Designed minibinder against an EthD domain-containing protein: binder changes and what they do

Target, EthD domain-containing protein from Chaetothyriales (possibly one domain of it): MGLDKSPKNPTFEMLSEKAGGNRQPYYKIMFFLNKKPDISDEDFHKHWEMVHADLTVATKAFRDVSILRYVQYHQTTEIKTEASSLGLTCLPYDGCTEMYVKDLNDWKSFTDSPEFKSVLASDSRRFIGQASVMVGYESVIYGDAIPSLGGKDGVSRSDL
Starting binder, 66 residues: MKRKLTPSEKWERDWQRLYRFYKVLGIERYAKLTDEAIDEFLDRDDGDDDTDAEIEAYADYLLANQ

The two are predicted to dock like this:
Amino acid sequence: MGLDKSPKNPTFEMLSEKAGGNRQPYYKIMFFLNKKPDISDEDFHKHWEMVHADLTVATKAFRDVSILRYVQYHQTTEIKTEASSLGLTCLPYDGCTEMYVKDLNDWKSFTDSPEFKSVLASDSRRFIGQASVMVGYESVIYGDAIPSLGGKDGVSRSDL
Amino acid sequence: MKRKLTPSEKWERDWQRLYRFYKVLGIERYAKLTDEAIDEFLDRDDGDDDTDAEIEAYADYLLANQ
């Protein structure tokens, strides 16, 4: 007898089939990055966080398009070593750029912009070796949503 | 004799120069430069001593000769 055939009495009603999930009202675009082989791990992460980030956010194009949130996920060598000591097998990336958009066409508008095509693309070619992309939505299960993006919280700790 | 930069020191110098280059030129002029011209700008001896006006003049040179 599978779980789908069990009597439905969910512990949390908001996670029940009837509730229909808690998909947040935005797309999340994830760019998994590897550094160029001829720069150090430290230089890659410093440049990305301090220089490339500032160049990106400071562009008129970034202000003018609806990029809702920009997050950098840094997987340094030290973090990978620590995670491995705890038995985790880390993906072979140096980090992930997370971009939140209401519509994928908003991302396309940003990448079509003069600043993206010149300044940001040029800077990216100097420190990023390759990138792979994943596009999806977030379903918030436990914890706070991002209220400014119209999200709905998942299960709270007080509900446990 | 000038000390040879380590790879990390060269990286930091280059991105500081590039960041300033973009800020002085702005998007319209920067977009017209080839990667080769930008590399030439980054590799200059004594490039850290330039004023904004000298950077603009060098950009004019690069645009004319690339």

The binder sits on a helical face of the target. Met50, Val51, Leu55, Ala58 and Val119 offer nonpolar surface, with Ile39 and Phe127 at one end. Around them are charged and polar residues: acidic Asp38, Asp43 and Asp54, basic Arg125 and Arg126, and His47. The starting binder meets this face mostly with helix 1, where Trp11, Trp15, Tyr19 and Tyr22 supply aromatic contacts. Ile27 and Tyr30 on helix 2 touch the nonpolar surface, while Asp35 and Asp39 on helix 3 form salt bridges with the target's Arg125 and Arg126. Structures and binding results alike are computed here; nothing has been measured at the bench. Each mutant is compared with the best design so far, which at first is the starting binder.

The first mutant has three changes: threonine in place of Ser8, serine in place of Glu12 and isoleucine in place of Glu56. Together they are predicted to be beneficial, and the mutant becomes the best design so far. Ser8 hydrogen-bonds to the target's Asp43; Thr8 instead bonds to the backbone of Asp38. Glu12 gives up a salt bridge with Lys46, and Ser12 only grazes Asp43. Residue 56 has no lasting contact with the target before or after. The pose also shifts, bringing Pro7 against Asp38 and Leu18 against His47. Removing a negative charge near Asp43 may help, but the three changes cannot be separated.

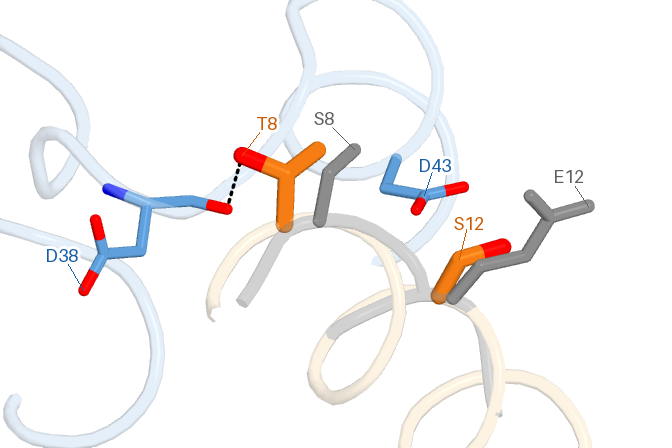
Close-up of threonine in place of Ser8 and serine in place of Glu12, near the target's Asp38 and Asp43, with the old side chains gray, the new ones orange and the target's residues blue. These views use one predicted model apiece and draw its polar contacts as dashes; the discussion ignores those that don't recur across predictions.

The next mutant has glutamine in place of Tyr22, and its predicted affinity falls sharply, so the best design so far stays as it is. On helix 1, Tyr22 lies against the target's Val51, Asp54 and Leu55 and hydrogen-bonds to Asp54. With Gln22 the model finds no binding pose it trusts. Glutamine can still hydrogen-bond, so the loss of the aromatic ring is the likelier reason.

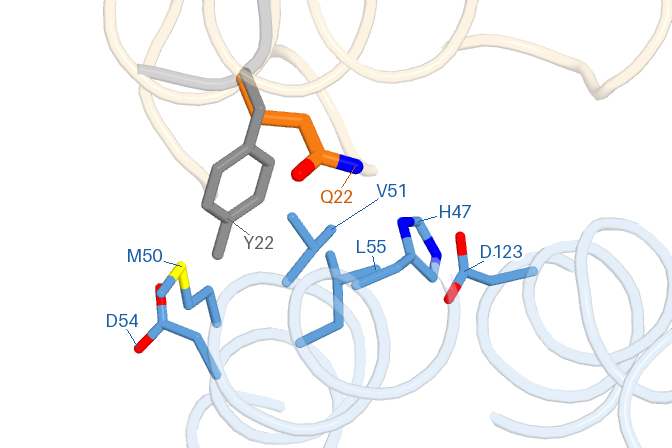
Close-up of glutamine in place of Tyr22, laid onto the earlier design's pose, near the target's Val51, Asp54 and Leu55.

Serine in place of Tyr22 is predicted to bind much worse, and it is not carried forward. The same contacts with Val51, Asp54 and Leu55 are at stake, and again no reliable pose emerges. Serine keeps a hydroxyl group but is far too small to cover the nonpolar surface that tyrosine covers, which probably accounts for the drop.

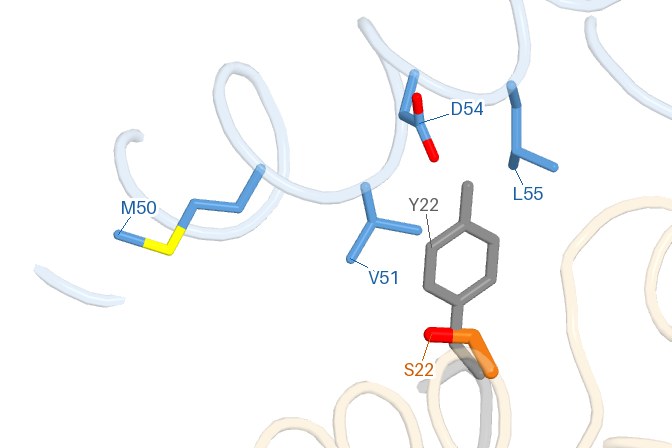
Close-up of serine in place of Tyr22, laid onto the earlier design's pose, near the target's Met50, Val51, Asp54 and Leu55.

Another mutant combines tryptophan in place of Tyr22, serine in place of Asp35 and valine in place of Ile38. Predicted binding is reduced, and the best design so far is kept. Besides Tyr22's contacts, the mutant puts at risk Asp35's salt bridges with the target's Arg125 and Arg126, its hydrogen bond to Ser122, and Ile38's contact with Arg126. The model is unsure of the new pose. Losing the negative charge at 35 could contribute, but the share of each change is unknown.

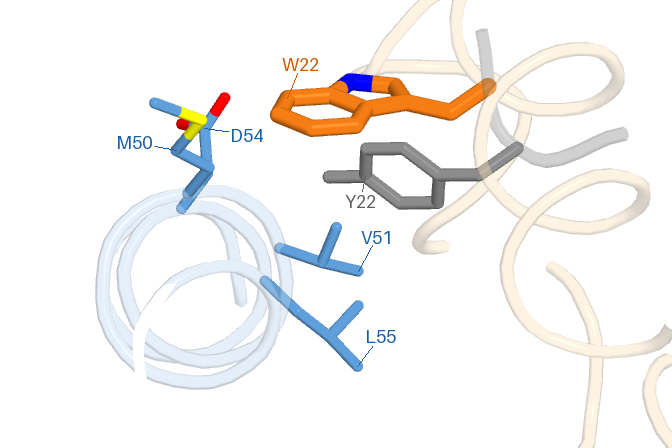
Close-up of tryptophan in place of Tyr22, near the target's Met50, Val51, Asp54 and Leu55.

With alanine in place of Trp11, computed binding goes up, and this mutant becomes the best design so far. Trp11 lies against the target's Ile39, Asp43 and Phe127, whereas Ala11 just brushes Asp38. The binder's Trp15 takes over part of this area, reaching Ile39, Asp43 and Arg126. Pro7 and Thr8 lose their contacts with Asp38. A plausible reading is that two large tryptophans crowd each other here, and that a small residue at 11 gives its neighbor room.

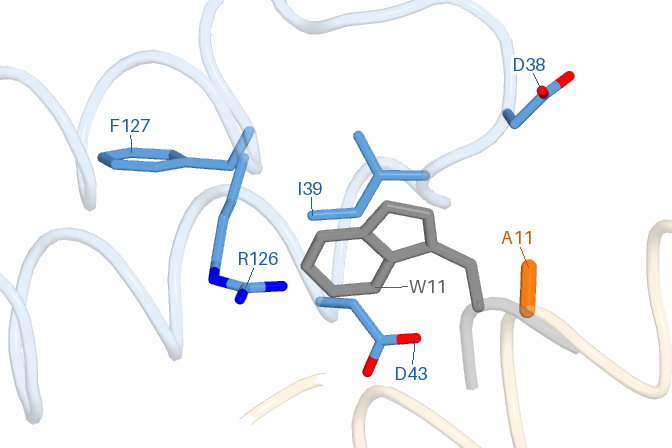
Close-up of alanine in place of Trp11, near the target's Asp38, Ile39, Asp43, Arg126 and Phe127.

A triple mutant carries valine in place of Leu18, phenylalanine in place of Tyr19 and isoleucine in place of Lys23. Its predicted effect is neutral, and it is not carried forward. Val18 grazes the target's His47 much as Leu18 does, though without reaching Arg126. Phe19 stays against Lys46 and Met50 but leaves Val51, and residue 23 loses a slight contact with Met50. The side chains at 18 and 19 stay similar in size and largely nonpolar, which fits the small net effect.

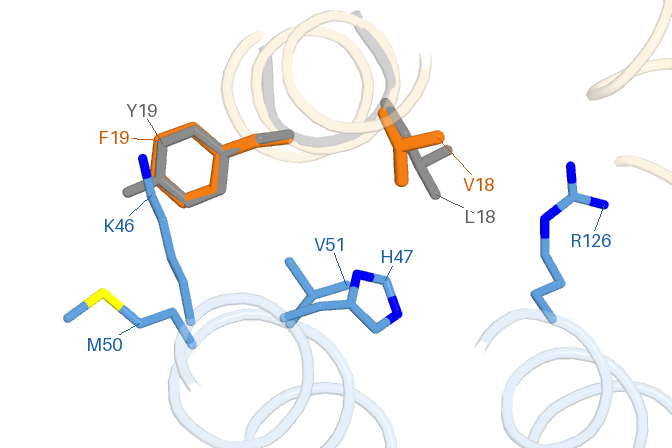
Close-up of phenylalanine in place of Tyr19 and valine in place of Leu18, near the target's Lys46, His47, Met50, Val51 and Arg126.

Next come isoleucine in place of Leu18, arginine in place of Tyr22 and phenylalanine in place of Leu42, all in one mutant. It is predicted to be strongly deleterious, and the best design so far is unchanged. Leu18 and Leu42 have only light contacts with the target, while Tyr22 again has its contacts with Val51, Asp54 and Leu55. The model gives no dependable pose. Arginine could pair with Asp54 by charge, yet it offers no aromatic ring to the nonpolar surface; the three effects remain mixed.

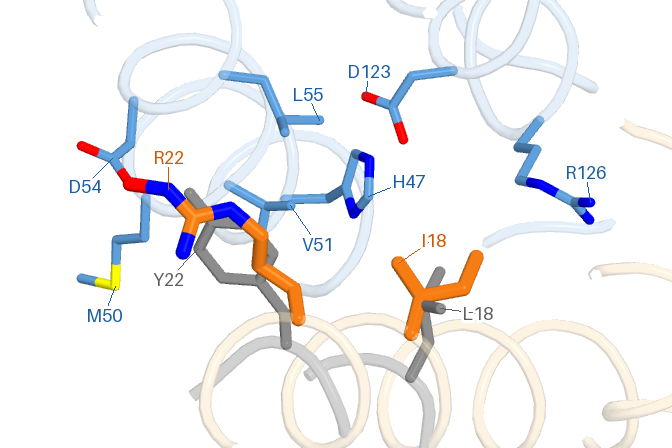
Close-up of arginine in place of Tyr22 and isoleucine in place of Leu18, near the target's His47, Val51, Asp54, Leu55 and Arg126.

Methionine in place of Tyr22 causes a large drop in predicted affinity, and the change is dropped. Methionine is nonpolar and fairly large, so it might be expected to suit Val51 and Leu55, but the model cannot place this mutant with confidence. It has neither the ring nor the hydroxyl group of tyrosine, and this site seems to need more than nonpolar bulk.

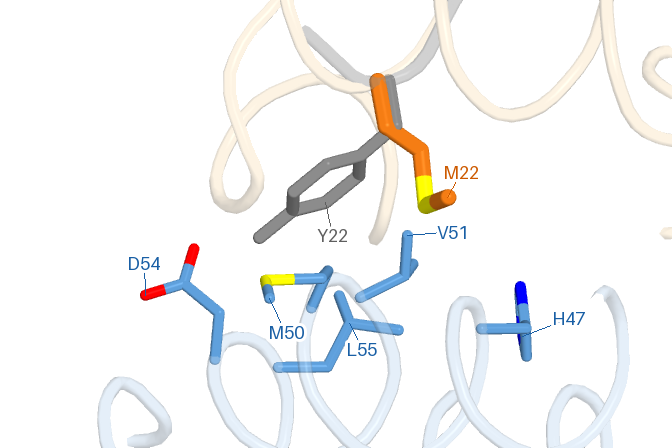
Close-up of methionine in place of Tyr22, laid onto the earlier design's pose, near the target's Met50, Val51, Asp54 and Leu55.

Leucine in place of Trp15 is predicted to bind better, and it becomes part of the best design so far. Trp15 spreads over the target's Ile39, Asp43, His47, Arg126 and Phe127; Leu15 keeps the first three. Nearby, Ala11 now rests against Asp38, Ser12 hydrogen-bonds to Asp43 and Leu18 reaches His47. The smaller side chain probably lets the rest of helix 1 sit closer, which would outweigh its own lost contacts.

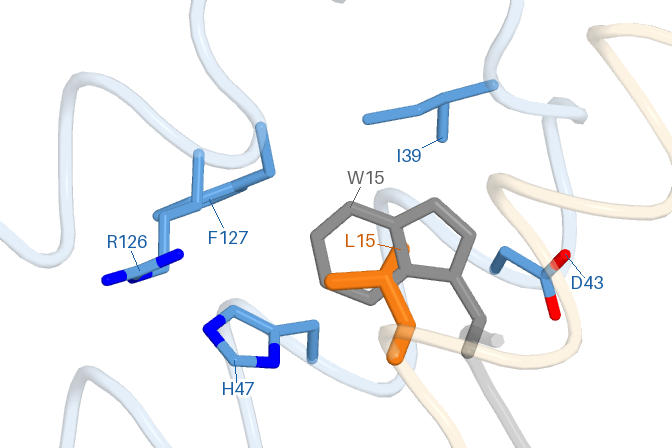
Close-up of leucine in place of Trp15, near the target's Ile39, Asp43, His47, Arg126 and Phe127.

For valine in place of Asp35, computed binding goes down, and the mutant is set aside. Asp35, on helix 3, forms salt bridges with the target's Arg125 and Arg126, hydrogen-bonds to Ser122 and also bonds to Arg126 through its own backbone. Val35 only skims Ser122 and Arg126. An uncharged side chain cannot answer two positive ones, which likely explains the result.

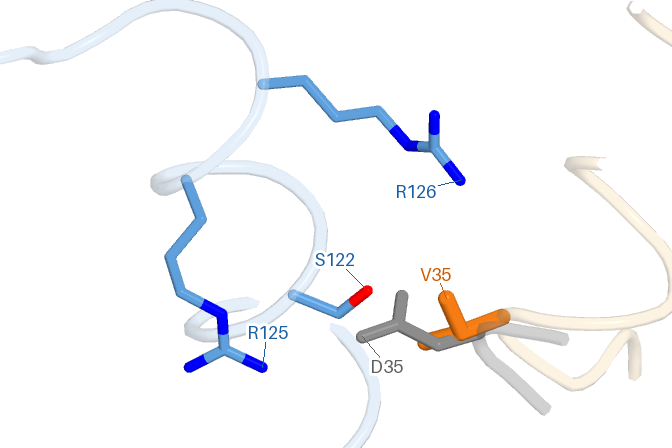
Close-up of valine in place of Asp35, near the target's Ser122, Arg125 and Arg126.

Isoleucine in place of Pro7 is predicted to be highly deleterious, so Pro7 stays. Pro7, near the start of helix 1, rests against the target's Asp38; with Ile7 the model has no pose it trusts. Both side chains are nonpolar, so polarity does not account for the loss, and the contacts do not explain it either.

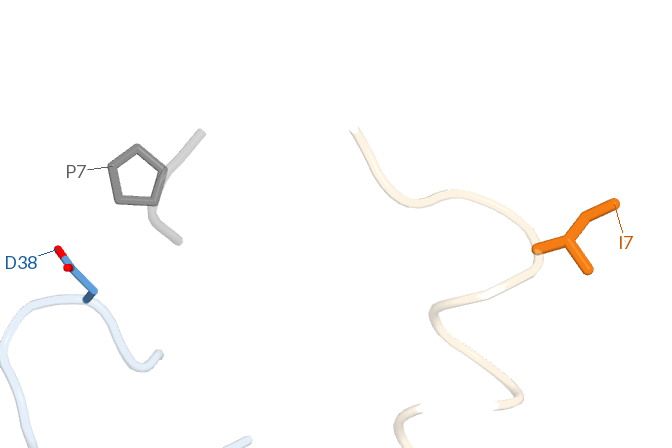
Close-up of isoleucine in place of Pro7, laid onto the earlier design's pose, near the target's Asp38.

In the mutant with glycine in place of Tyr19, predicted binding is greatly improved, and this becomes the best design so far. Tyr19 lies against the target's Met50 and Val51, while Gly19 has only a faint contact with Val51. Elsewhere, Leu15 gains Phe127 and Ile27 gains Thr59. Removing a bulky side chain may let the helices settle closer to the target, but these modest gains do not fully explain so large an effect.

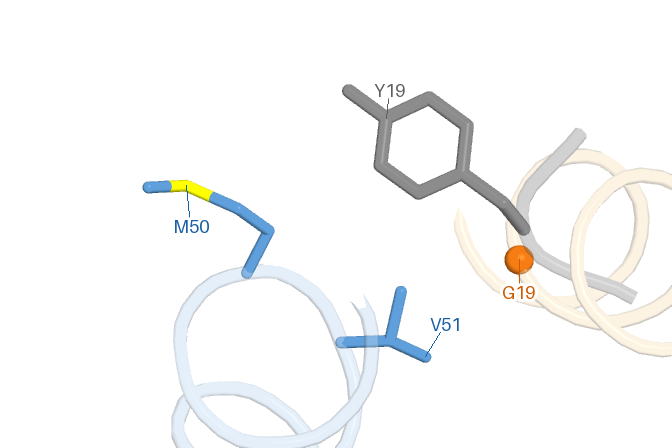
Close-up of glycine in place of Tyr19, near the target's Met50 and Val51.

Tryptophan in place of Leu15 puts back the starting residue, now in the newer background. Predicted affinity falls steeply, and Leu15 is kept. Trp15 holds all of Leu15's contacts and adds Arg126. But Thr8 loses its hydrogen bond to the backbone of Asp38, Ile27 leaves Thr59 and Asp35 loses its salt bridge with Arg125. The larger side chain seems to gain contacts locally at the expense of the rest of the interface.

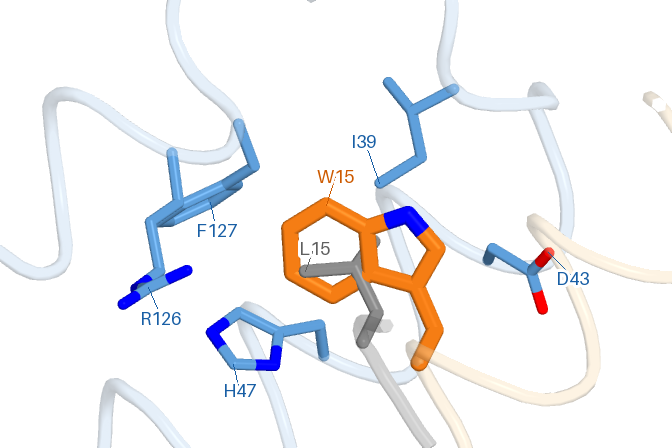
Close-up of tryptophan in place of Leu15, near the target's Ile39, Asp43, His47, Arg126 and Phe127.

With valine in place of Leu18, predicted binding is essentially unchanged, and the best design so far stands. Leu18 touches the target's His47, whereas Val18 turns to Arg126. Leu15 also gains Arg126, while Ile38 loses it. One nonpolar side chain replaces another of similar size, so an even trade is reasonable.

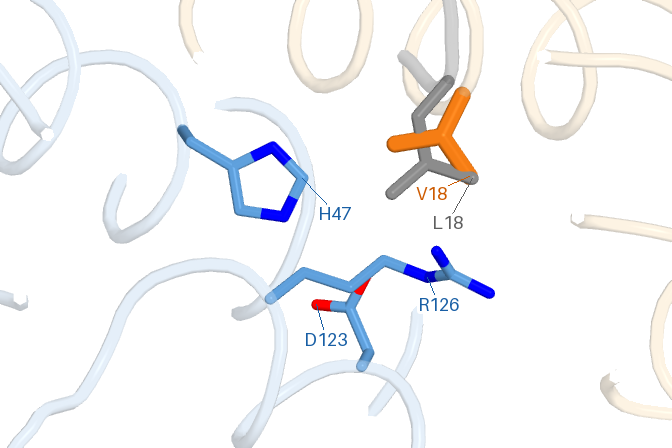
Close-up of valine in place of Leu18, near the target's His47, Asp123 and Arg126.

Arginine in place of Pro7, phenylalanine in place of Leu15 and asparagine in place of Leu18 are made together. This mutant is predicted to bind much worse and is not carried forward. Arg7 stays against the target's Asp38 and adds a salt bridge with it, Phe15 exchanges Asp43 for Arg126, and Asn18 makes only passing contacts. Lys23 also loses its hydrogen bond to the backbone of Met50. The added charge pairing evidently does not make up for the other losses, though no single change can be blamed.

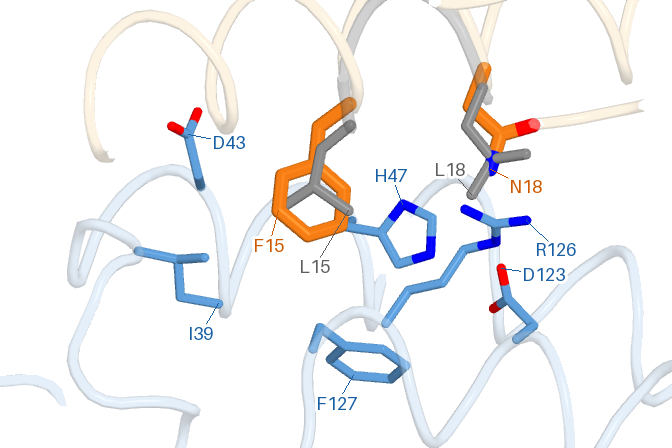
Close-up of phenylalanine in place of Leu15 and asparagine in place of Leu18, near the target's Ile39, His47, Asp123, Arg126 and Phe127.

Leucine in place of Ile27 is predicted to be markedly deleterious, and Ile27 remains. This helix 2 residue rests against the target's Ala58 and Thr59, and with Leu27 the model finds no reliable pose. The two side chains match in size and polarity, so only their shape differs; the spot may be sensitive to shape, but the contacts do not show why.

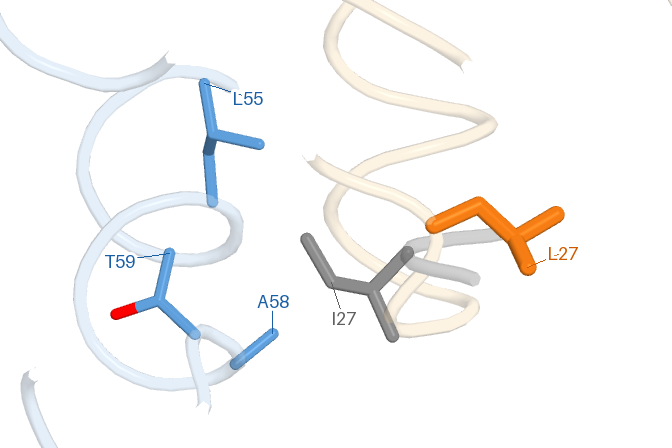
Close-up of leucine in place of Ile27, laid onto the earlier design's pose, near the target's Leu55, Ala58 and Thr59.

Arginine in place of Ile38 is predicted to be neutral, and the best design so far is retained. Ile38, on helix 3, lies against the target's Arg126; Arg38 instead hydrogen-bonds to the backbone of Ser118. Leu18 moves from His47 to Arg126, and Leu15 loses Asp43. The new hydrogen bond may offset the lost nonpolar contact and the added positive charge near Arg126.

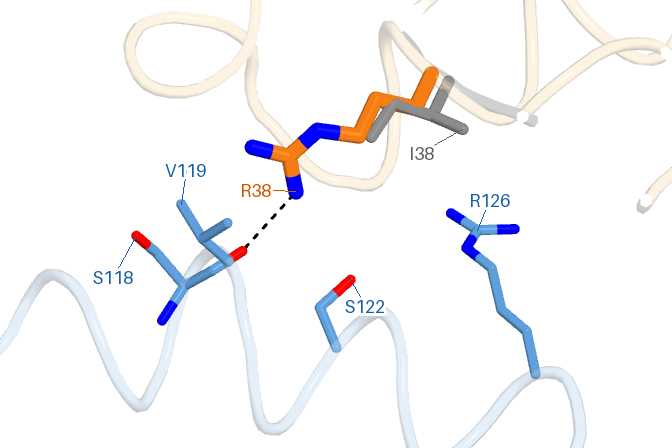
Close-up of arginine in place of Ile38, near the target's Ser118, Val119, Ser122 and Arg126.

Phenylalanine in place of Pro7 brings computed binding down by a large margin, and Pro7 is kept. The much larger Phe7 hardly meets the target's Asp38, where Pro7 sits snugly, although Tyr30 gains Val119. A bulky aromatic ring has little to gain beside an acidic residue, which may be part of the reason.

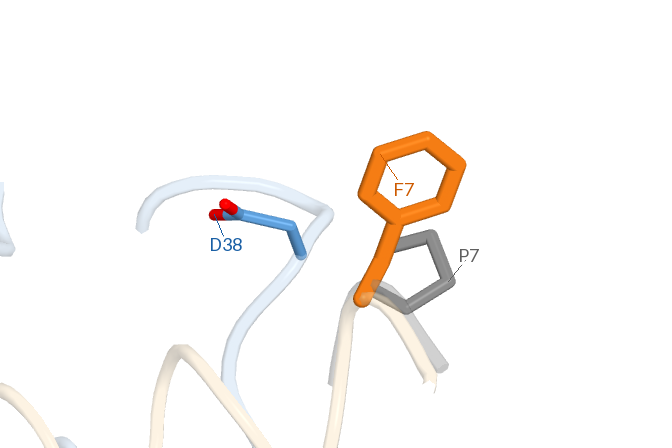
Close-up of phenylalanine in place of Pro7, near the target's Asp38.

The overall best is the mutant with Gly19, which also carries Thr8, Ala11, Ser12, Leu15 and Ile56. It is predicted to bind far better than the starting binder, and the model is confident in its pose.

Best design: MKRKLTPTEKASRDLQRLGRFYKVLGIERYAKLTDEAIDEFLDRDDGDDDTDAEIIAYADYLLANQ

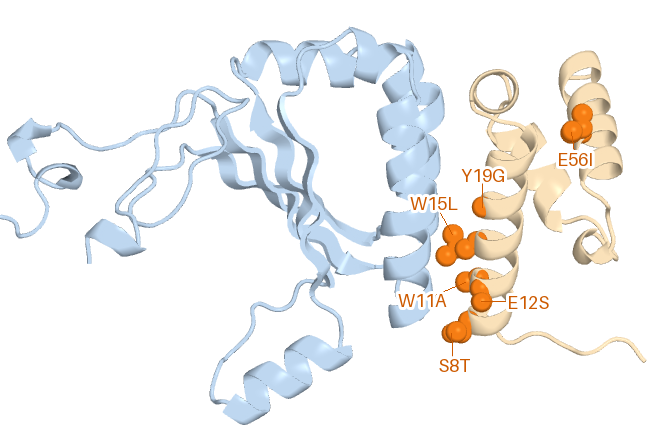
The whole final complex, with the target pale blue, the binder pale orange and the side chains that differ from the start shown as orange spheres.

What this target wants from a binder, as far as the predictions go, is a slim helix 1 with a few well-chosen anchors. Tyr22 is the clearest: it lies against Asp54 and Leu55 and hydrogen-bonds to Asp54, and glutamine, serine and methionine are each predicted to be much worse there. Tryptophan and arginine also fail, but only alongside other changes. Position 15 favors leucine, which reaches Ile39, Asp43, His47 and Phe127; tryptophan is predicted to be worse in both backgrounds tried. The predictions also favor alanine over tryptophan at 11 and glycine over tyrosine at 19, so bulk is best avoided at both. Pro7 beside Asp38 is best kept, since isoleucine and phenylalanine both cost much predicted affinity, and Ile27 beside Ala58 and Thr59 does not tolerate even leucine.

On helix 3, an acidic residue at 35 suits Arg125 and Ser122, and valine there is predicted to weaken binding. Asp39 pairs with Arg126 in the same way, though it is never changed here. Positions 18 and 38 are more forgiving: valine at 18 and arginine at 38 are each predicted to be neutral. Thr8 and Ser12 hydrogen-bond to Asp38 and Asp43 in the best design, but they arrive together with Ile56, so their separate worth is unknown. The broader lesson is that more contact at one position does not ensure better predicted binding; what a side chain does to its neighbors matters as well.